A tyrosine on one helix of Pontibacter phosphoribosylpyrophosphate synthetase offers a binder a broad aromatic ring to lean on. The site around it mixes further aromatic rings with threonines and charged side chains, and the binder considered here is a helical miniprotein of 86 residues.

Target sequence: MPQYTTFSEAIRDMRERGFTRTFTIQQQELFCPDTGSSLPPERLTLVEHHRVQAPDTLEGEREVYGFRTDDNVLGLMTSTYAAYDPAGFAAVFERCRKGRS

Starting binder: SSELERLLKEFRAKLEKLPPSPDVERALKFVDEFISSLDLVKSRKAANKLARAVSKIGQKHPDAEESADAIIYLVLRELNEYERSQ

A model of the two together, with the target as the first chain:
Amino acid sequence: MPQYTTFSEAIRDMRERGFTRTFTIQQQELFCPDTGSSLPPERLTLVEHHRVQAPDTLEGEREVYGFRTDDNVLGLMTSTYAAYDPAGFAAVFERCRKGRS
Amino acid sequence: SSELERLLKEFRAKLEKLPPSPDVERALKFVDEFISSLDLVKSRKAANKLARAVSKIGQKHPDAEESADAIIYLVLRELNEYERSQ
């Protein structure tokens, strides 16, 4: 699994490796701006998880999550939502499937 | 929604530094419309268009990803709050 030293490095590499969709959280579901649609987290598999130092943030680090949908579409979600609603983020994240590394 | 307005202005500054493209032009258009009238958050059609446009910028320009994601989250949260209150 790749290791990254900066947040932008992680995003750039993951996008180049095919994580081209964006996921965010709205109303306790995963929202995809690309399609304007929501997905239940249970239909997403977490296939990559990266933590990088971000000393200019409240938590001192940022996280990037790589997901695969049931129809094999790759996308990523950043930890930006967690900064606004940590409990809501945790609840949605726990519902996501966890893939084999 | 002073936080959303602040983020839109910051994002606009990032957009001005990017090479011209149809995606950048579309994002600038929607960002400027929302800065001019934040009441547009009450329109699901307008909010979704903004979210998609800024998301495309973040997808191509990693340095803009966090700013794009924050705008997406906030504009849709404000829309959802408005719709719940009707």
């Amino acid at each position: 699994m790749p290791q990254y030293t900066t947040f932008s490095e992680a995003i750039r590499d993951m996008r180049e490796r095919g994580f081209t969709r964006t996921f965010t959280i709205q109303q306790q579901e995963l929202f995809c701006p690309d399609t304007g649609s929501s997905l239940p987290p249970e239909r997403l598999t977490l296939v990559e998880h990266h933590r990088v130092q971000a000393p200019d943030t409240l938590e001192g680090e940022r996280e990037v999550y790589g997901f695969r949908t049931d129809d094999n579409v790759l996308g990523l979600m950043t930890s930006t939502y967690a900064a606004y609603d940590p409990a809501g983020f945790a609840a949605v994240f726990e519902r996501c499937r966890k893939g084999r590394s | 929604s002073s936080e959303l307005e602040r983020l839109l202005k910051e994002f606009r500054a990032k957009l001005e530094k990017l090479p011209p493209s149809p995606d950048v032009e579309r994002a600038l258009k929607f960002v400027d419309e929302f800065i001019s009238s934040l009441d547009l958050v009450k329109s699901r059609k307008a909010a979704n268009k903004l979210a998609r446009a800024v998301s495309k910028i973040g997808q191509k320009h990693p340095d803009a990803e966090e700013s794009a994601d924050a705008i997406i989250y906030l504009v849709l949260r404000e829309l959802n709050e408005y719709e719940r209150s009707q």

Binder helix 4 lies against the target loop bearing P33 and D34, while helix 5 runs from target S8 past that tyrosine, target Y84. Below, residues belong to the binder unless assigned to the target. Each step mutates the parent, the best design so far. All structures and outcomes are computed predictions, plausible but untested by experiment.

## Step 1: E66->R

Provided E66->R is present, the binder's hold is predicted to loosen. On helix 5, E66 rests against target F7 and forms a salt bridge with target R62. Arginine finds target E59 instead, but brings a like charge close to target R62. Neighbouring E65 also abandons target I11 and R15 for target F7, R62 and T78. Repulsion and this rearrangement probably share the blame, and the parent stands.

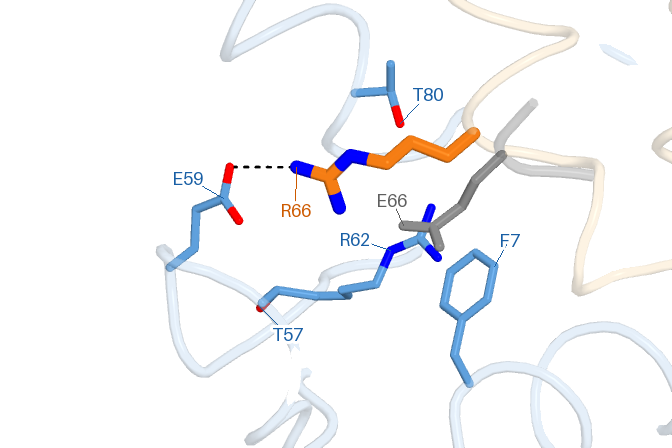
E66->R beside target F7, E59 and R62, with the old side chain gray, the new one orange and target residues blue. Dashes in these pictures mark polar contacts in a single prediction; the text counts only contacts that most of the models share.

## Step 2: E65->N

Here E65->N is examined. Predicted binding is greatly diminished by it. Asparagine keeps the contact with target I11 but, being neutral, loses the salt bridge to target R15. That charge pair appears to be an important anchor.

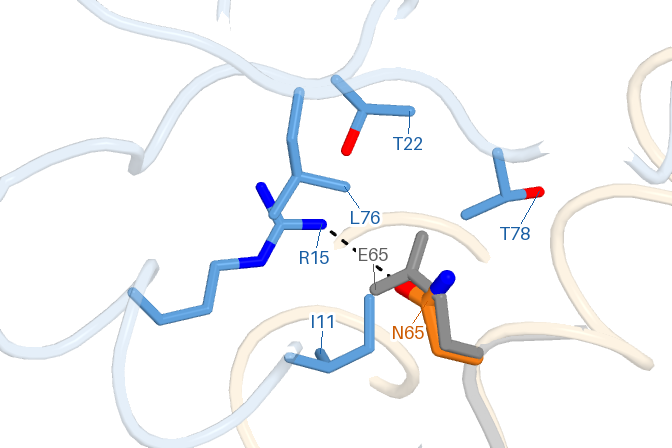
E65->N with target I11, R15 and T78.

## Step 3: E66->K

If E66->K is made, the binder is expected to bind far worse. No reliable binding arrangement emerges, so lysine's contacts cannot be read. Both positive replacements fare poorly, suggesting that target R62 favors an acidic partner.

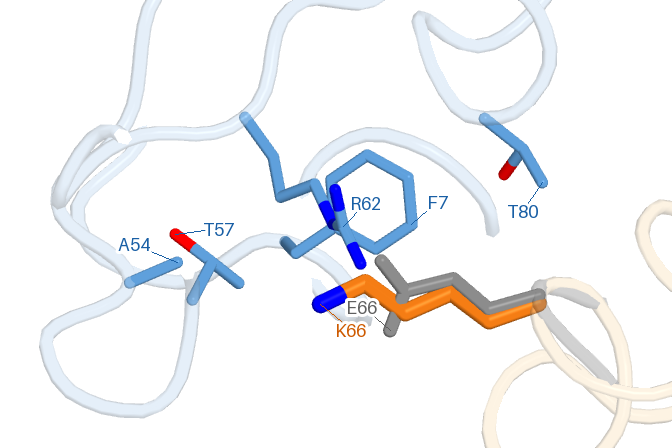
E66->K laid onto the parent's pose, near target F7 and R62.

## Step 4: P62->D/A70->I/I72->E/Y73->K

With P62->D/A70->I/I72->E/Y73->K present, the modelled hold loosens sharply, and the binder's placement becomes uncertain. In the parent, P62 nestles against target S8, I11 and R12, I72 against target T24 and P33, and A70 and Y73 against the target's tyrosines. Adding charges to this largely nonpolar face is a plausible cause, though no mutation is isolated.

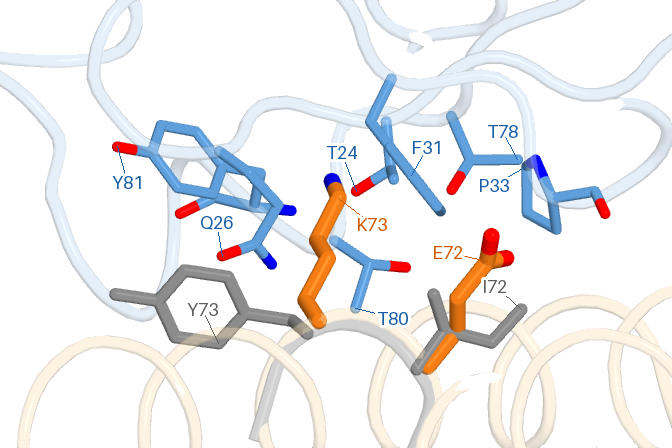
Y73->K/I72->E laid onto the parent's pose, near target T24, P33 and Y81.

## Step 5: R52->N/Y73->H/L74->R/R77->N

Here R52->N/Y73->H/L74->R/R77->N is examined. Computed binding is much diminished, leaving no dependable structure of the complex. The parent's R52 touches target P33, Y73 and L74 share target Y84, and R77 only grazes target Q26. More polar residues at 73 and 74 may cover the aromatic ring poorly.

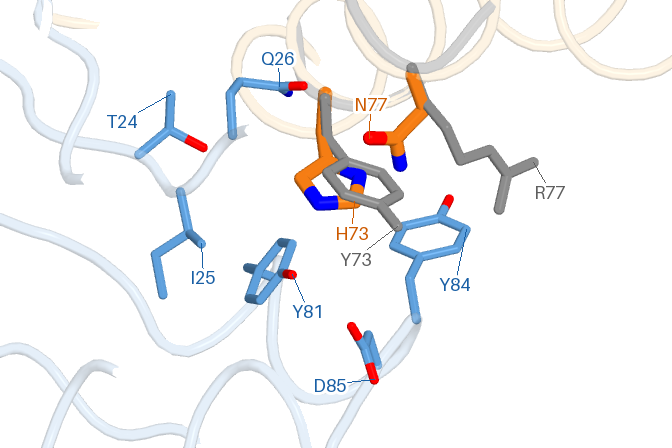
Y73->H/R77->N overlaid on the parent's pose, with target Q26, Y81 and Y84.

## Step 6: A51->V/Q59->A

If A51->V/Q59->A is made on helix 4, predicted binding is far worse, with no clear docking position. A51 merely brushes target P33, whereas Q59 lies against target R15 and hydrogen-bonds to target T22 and D34. Alanine cannot supply those bonds, although valine's added bulk may also contribute.

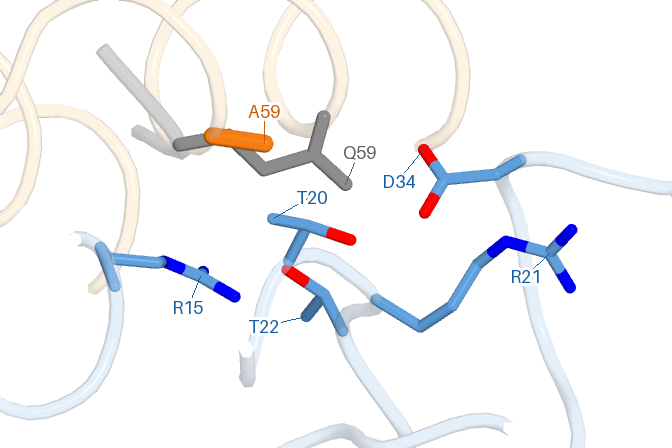
Q59->A with target R15, T22 and D34.

## Step 7: S55->Y/N80->L

Provided S55->Y/N80->L is present, the hold is expected to loosen greatly. In the parent, S55 hydrogen-bonds to target T22 and N80 to target Q26. The variant cannot be placed reliably, but tyrosine may crowd the target loop at P33, and leucine's side chain cannot hydrogen-bond.

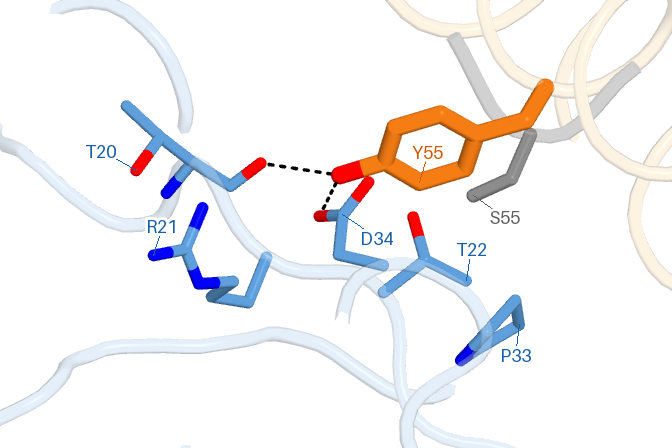
S55->Y with target T22, P33 and D34.

## Step 8: S55->F/D63->Q/Y73->W/R77->Q

Here S55->F/D63->Q/Y73->W/R77->Q is examined. Modelled binding falls steeply, and the new contacts are uncertain. Large rings replace S55, beside target P33, and Y73, against target Y81 and Y84, while D63's hydrogen bond to target S8 is put at risk. Crowding is possible, but the effects cannot be separated.

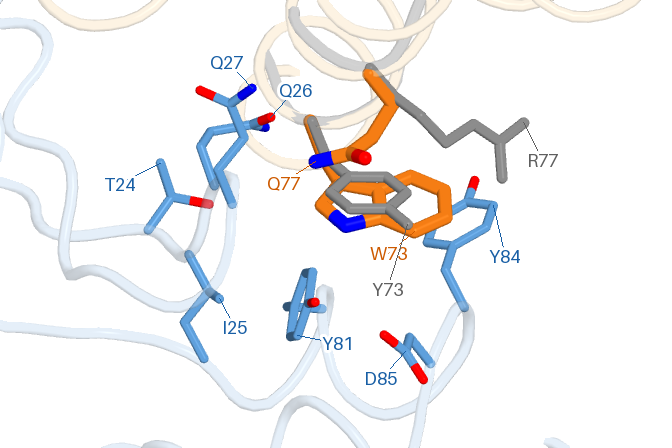
Y73->W/R77->Q laid onto the parent's pose, near target Q26, Y81 and Y84.

## Step 9: Y73->F/L74->P

If Y73->F/L74->P is made, the binder is predicted to bind far worse and finds no convincing fit. Phenylalanine lacks the hydroxyl that probably links Y73 to the backbone of target Q26. Proline replaces a leucine touching target Y84 and tends to break helices. Either could be responsible.

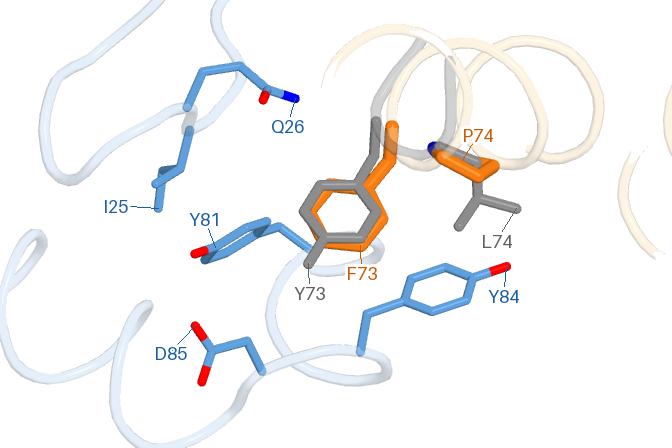
Y73->F/L74->P overlaid on the parent's pose, with target Q26, Y81 and Y84.

## Step 10: R52->W/Y73->I

With R52->W/Y73->I present, the computed hold is far looser, and its geometry is unresolved. Branched isoleucine may not reach target Y81 and Y84 as tyrosine does, and tryptophan may fit awkwardly at target P33. The starting design remains the parent.

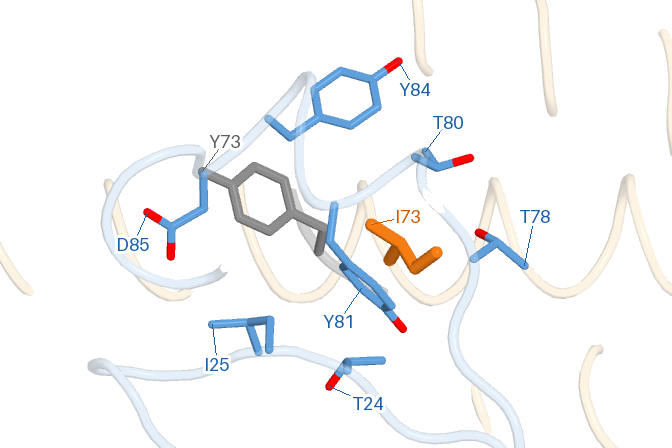
Y73->I with target T80, Y81 and Y84.

## Step 11: L76->I/R77->H

Here L76->I/R77->H is examined. Predicted binding is enhanced, and both mutations are carried forward. Late in helix 5, I76 keeps leucine's contacts with target Q26 and F31, while H77 makes a backbone hydrogen bond with target Q26, which arginine scarcely reached. I72 also gains contact with target F31, and Y73 settles against target Q26. Together the mutations seem to seat the helix more snugly.

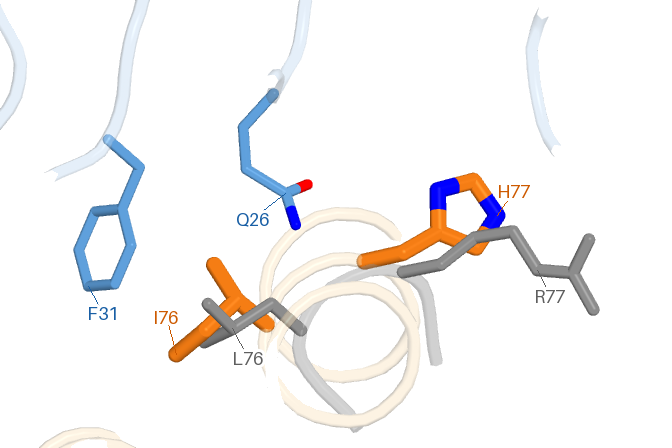
L76->I/R77->H with target Q26 and F31.

## Step 12: L7->A/D63->N/I72->T/I76->H

If L7->A/D63->N/I72->T/I76->H is made, the binder is expected to bind better, and this becomes the parent. On helix 1, A7 gives up a marginal contact with target Y84. N63 only skims target S8, T72 keeps target F31 but leaves target T24 and P33, and H76 retains target Q26 and F31.

Elsewhere, E66 gains target T78, but D69 loses target Y81 and Y73 loses target Q26, hydrogen bond included. These changes, mostly losses, do not explain the improvement.

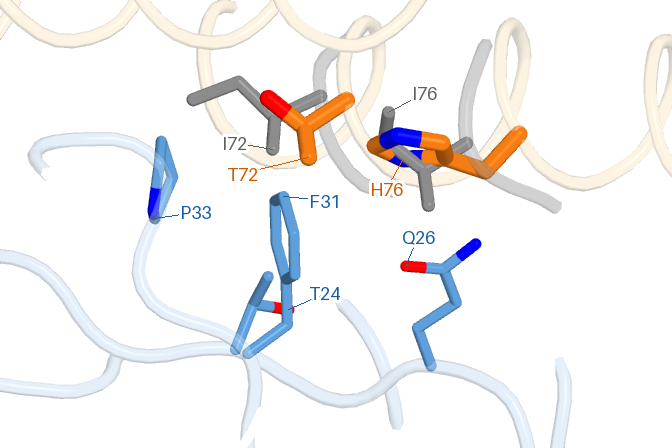
I72->T/I76->H with target T24, Q26, F31 and P33.

## Step 13: R52->Y

Provided R52->Y is present, the modelled hold tightens, and the mutation is kept. Arginine lay against target P33, whereas tyrosine lies against target D34, which now forms a salt bridge with K56. N80 gains hydrogen bonds to target Q26 and Q27. These gains apparently outweigh losing S55's bond to target T22 and E66's contact with target T78.

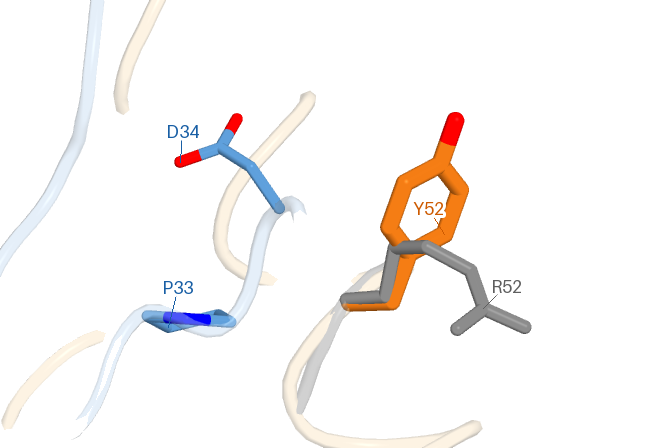
R52->Y with target P33 and D34.

## Step 14: A51->E/Q59->E/E65->H/E66->V

Here A51->E/Q59->E/E65->H/E66->V is examined. Predicted binding is severely diminished, with no trustworthy placement. The glutamates paired with target R15 and R62 disappear, and new ones occupy positions facing target P33 and D34. Lost attraction and added repulsion are both likely.

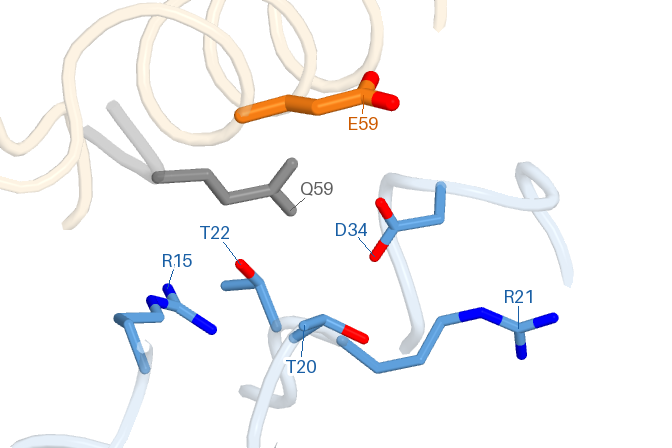
Q59->E laid onto the parent's pose, near target R15, T22 and D34.

## Step 15: Y73->E

If Y73->E is made, computed binding is far worse. Glutamate touches target T80 and Y81 but loses target Y84. The binder shifts, parting K56 from target D34, D69 from target T80 and A70 from target Y84. This single mutation suggests that the tyrosine ring helps position both contacting helices.

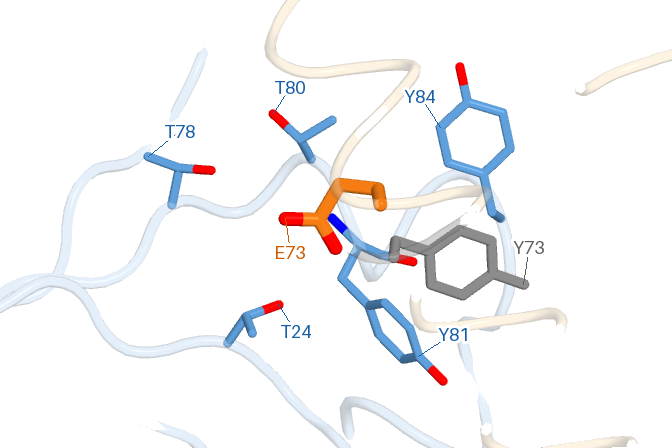
Y73->E with target T80, Y81 and Y84.

## Step 16: Q59->D

With Q59->D present, the hold is predicted to loosen greatly. Aspartate gains a salt bridge to target R15 but forfeits glutamine's hydrogen bonds to target T22 and D34. Its charge also sits close to target D34, whose bridge to K56 breaks. The new charge pair seems too little to repay the disrupted network.

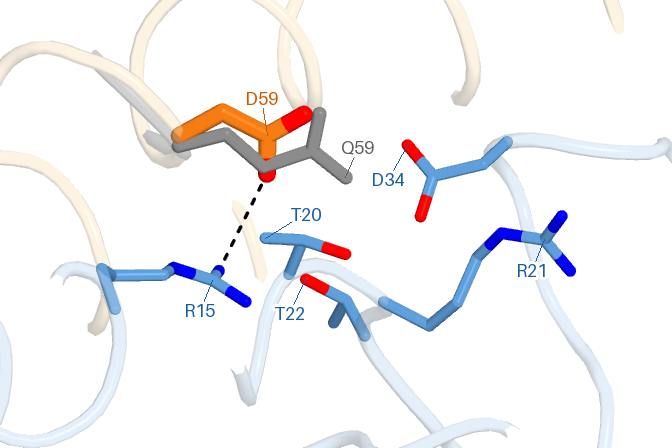
Q59->D with target R15, T22 and D34.

## Step 17: K56->W/N63->H/A70->V/Y73->I

Here K56->W/N63->H/A70->V/Y73->I is examined. Modelled binding is greatly diminished, and no settled complex emerges. In the parent, K56 pairs with target D34, N63 hydrogen-bonds to target S8, and A70 and Y73 meet target Y84. Disturbing any of these could contribute.

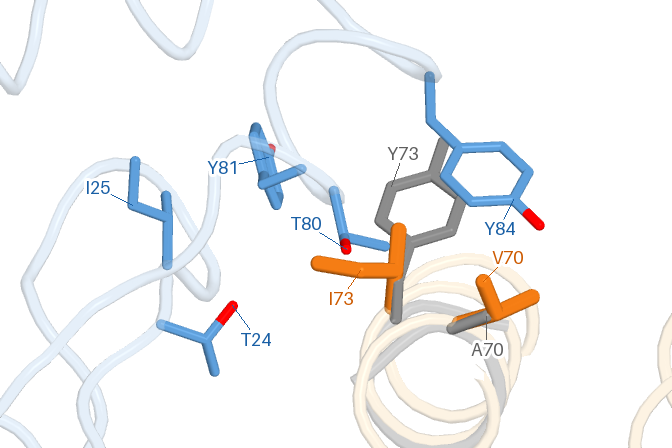
Y73->I/A70->V overlaid on the parent's pose, with target T80, Y81 and Y84.

## The resulting design

The best design comes from step 13 and is predicted to bind far better than the start, through a confidently modelled interface. It carries L7->A/R52->Y/D63->N/I72->T/L76->H/R77->H.

Final binder: SSELERALKEFRAKLEKLPPSPDVERALKFVDEFISSLDLVKSRKAANKLAYAVSKIGQKHPNAEESADAITYLVHHELNEYERSQ

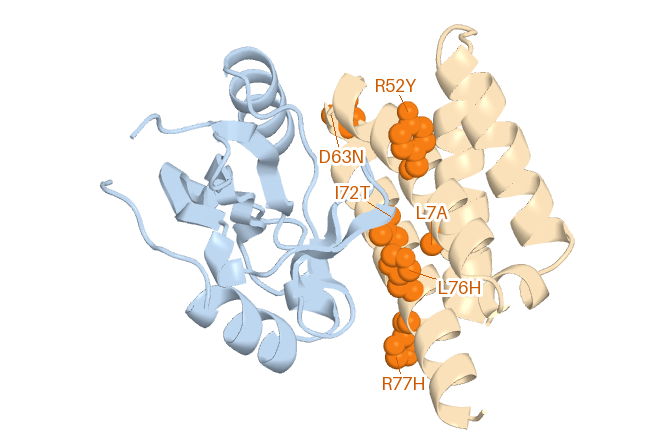
The final complex, with the target pale blue, the binder pale orange and side chains that differ from the start as orange spheres.

The predictions favor glutamates at binder positions 65 and 66 opposite target R15 and R62, a neutral glutamine at 59 linking target T22 and D34, and tyrosine at 73 against target Y81 and Y84. They also prefer tyrosine to arginine at 52, beside target D34. Single mutations support each of these choices.

With less direct evidence, they favor lysine at 56 for target D34, proline at 62 against target I11, small residues at 55 and 70, leucine at 74, and hydrogen-bonding side chains at 69 and 80. Positions 72 and 76, over target F31, accept both nonpolar and neutral polar residues.

They disfavor positive charge at 66, loss of the charge at 65, and acids at 59 or 73. Bulky rings at 55 and proline in the middle of helix 5 also look unfavorable, although these appear only alongside other mutations.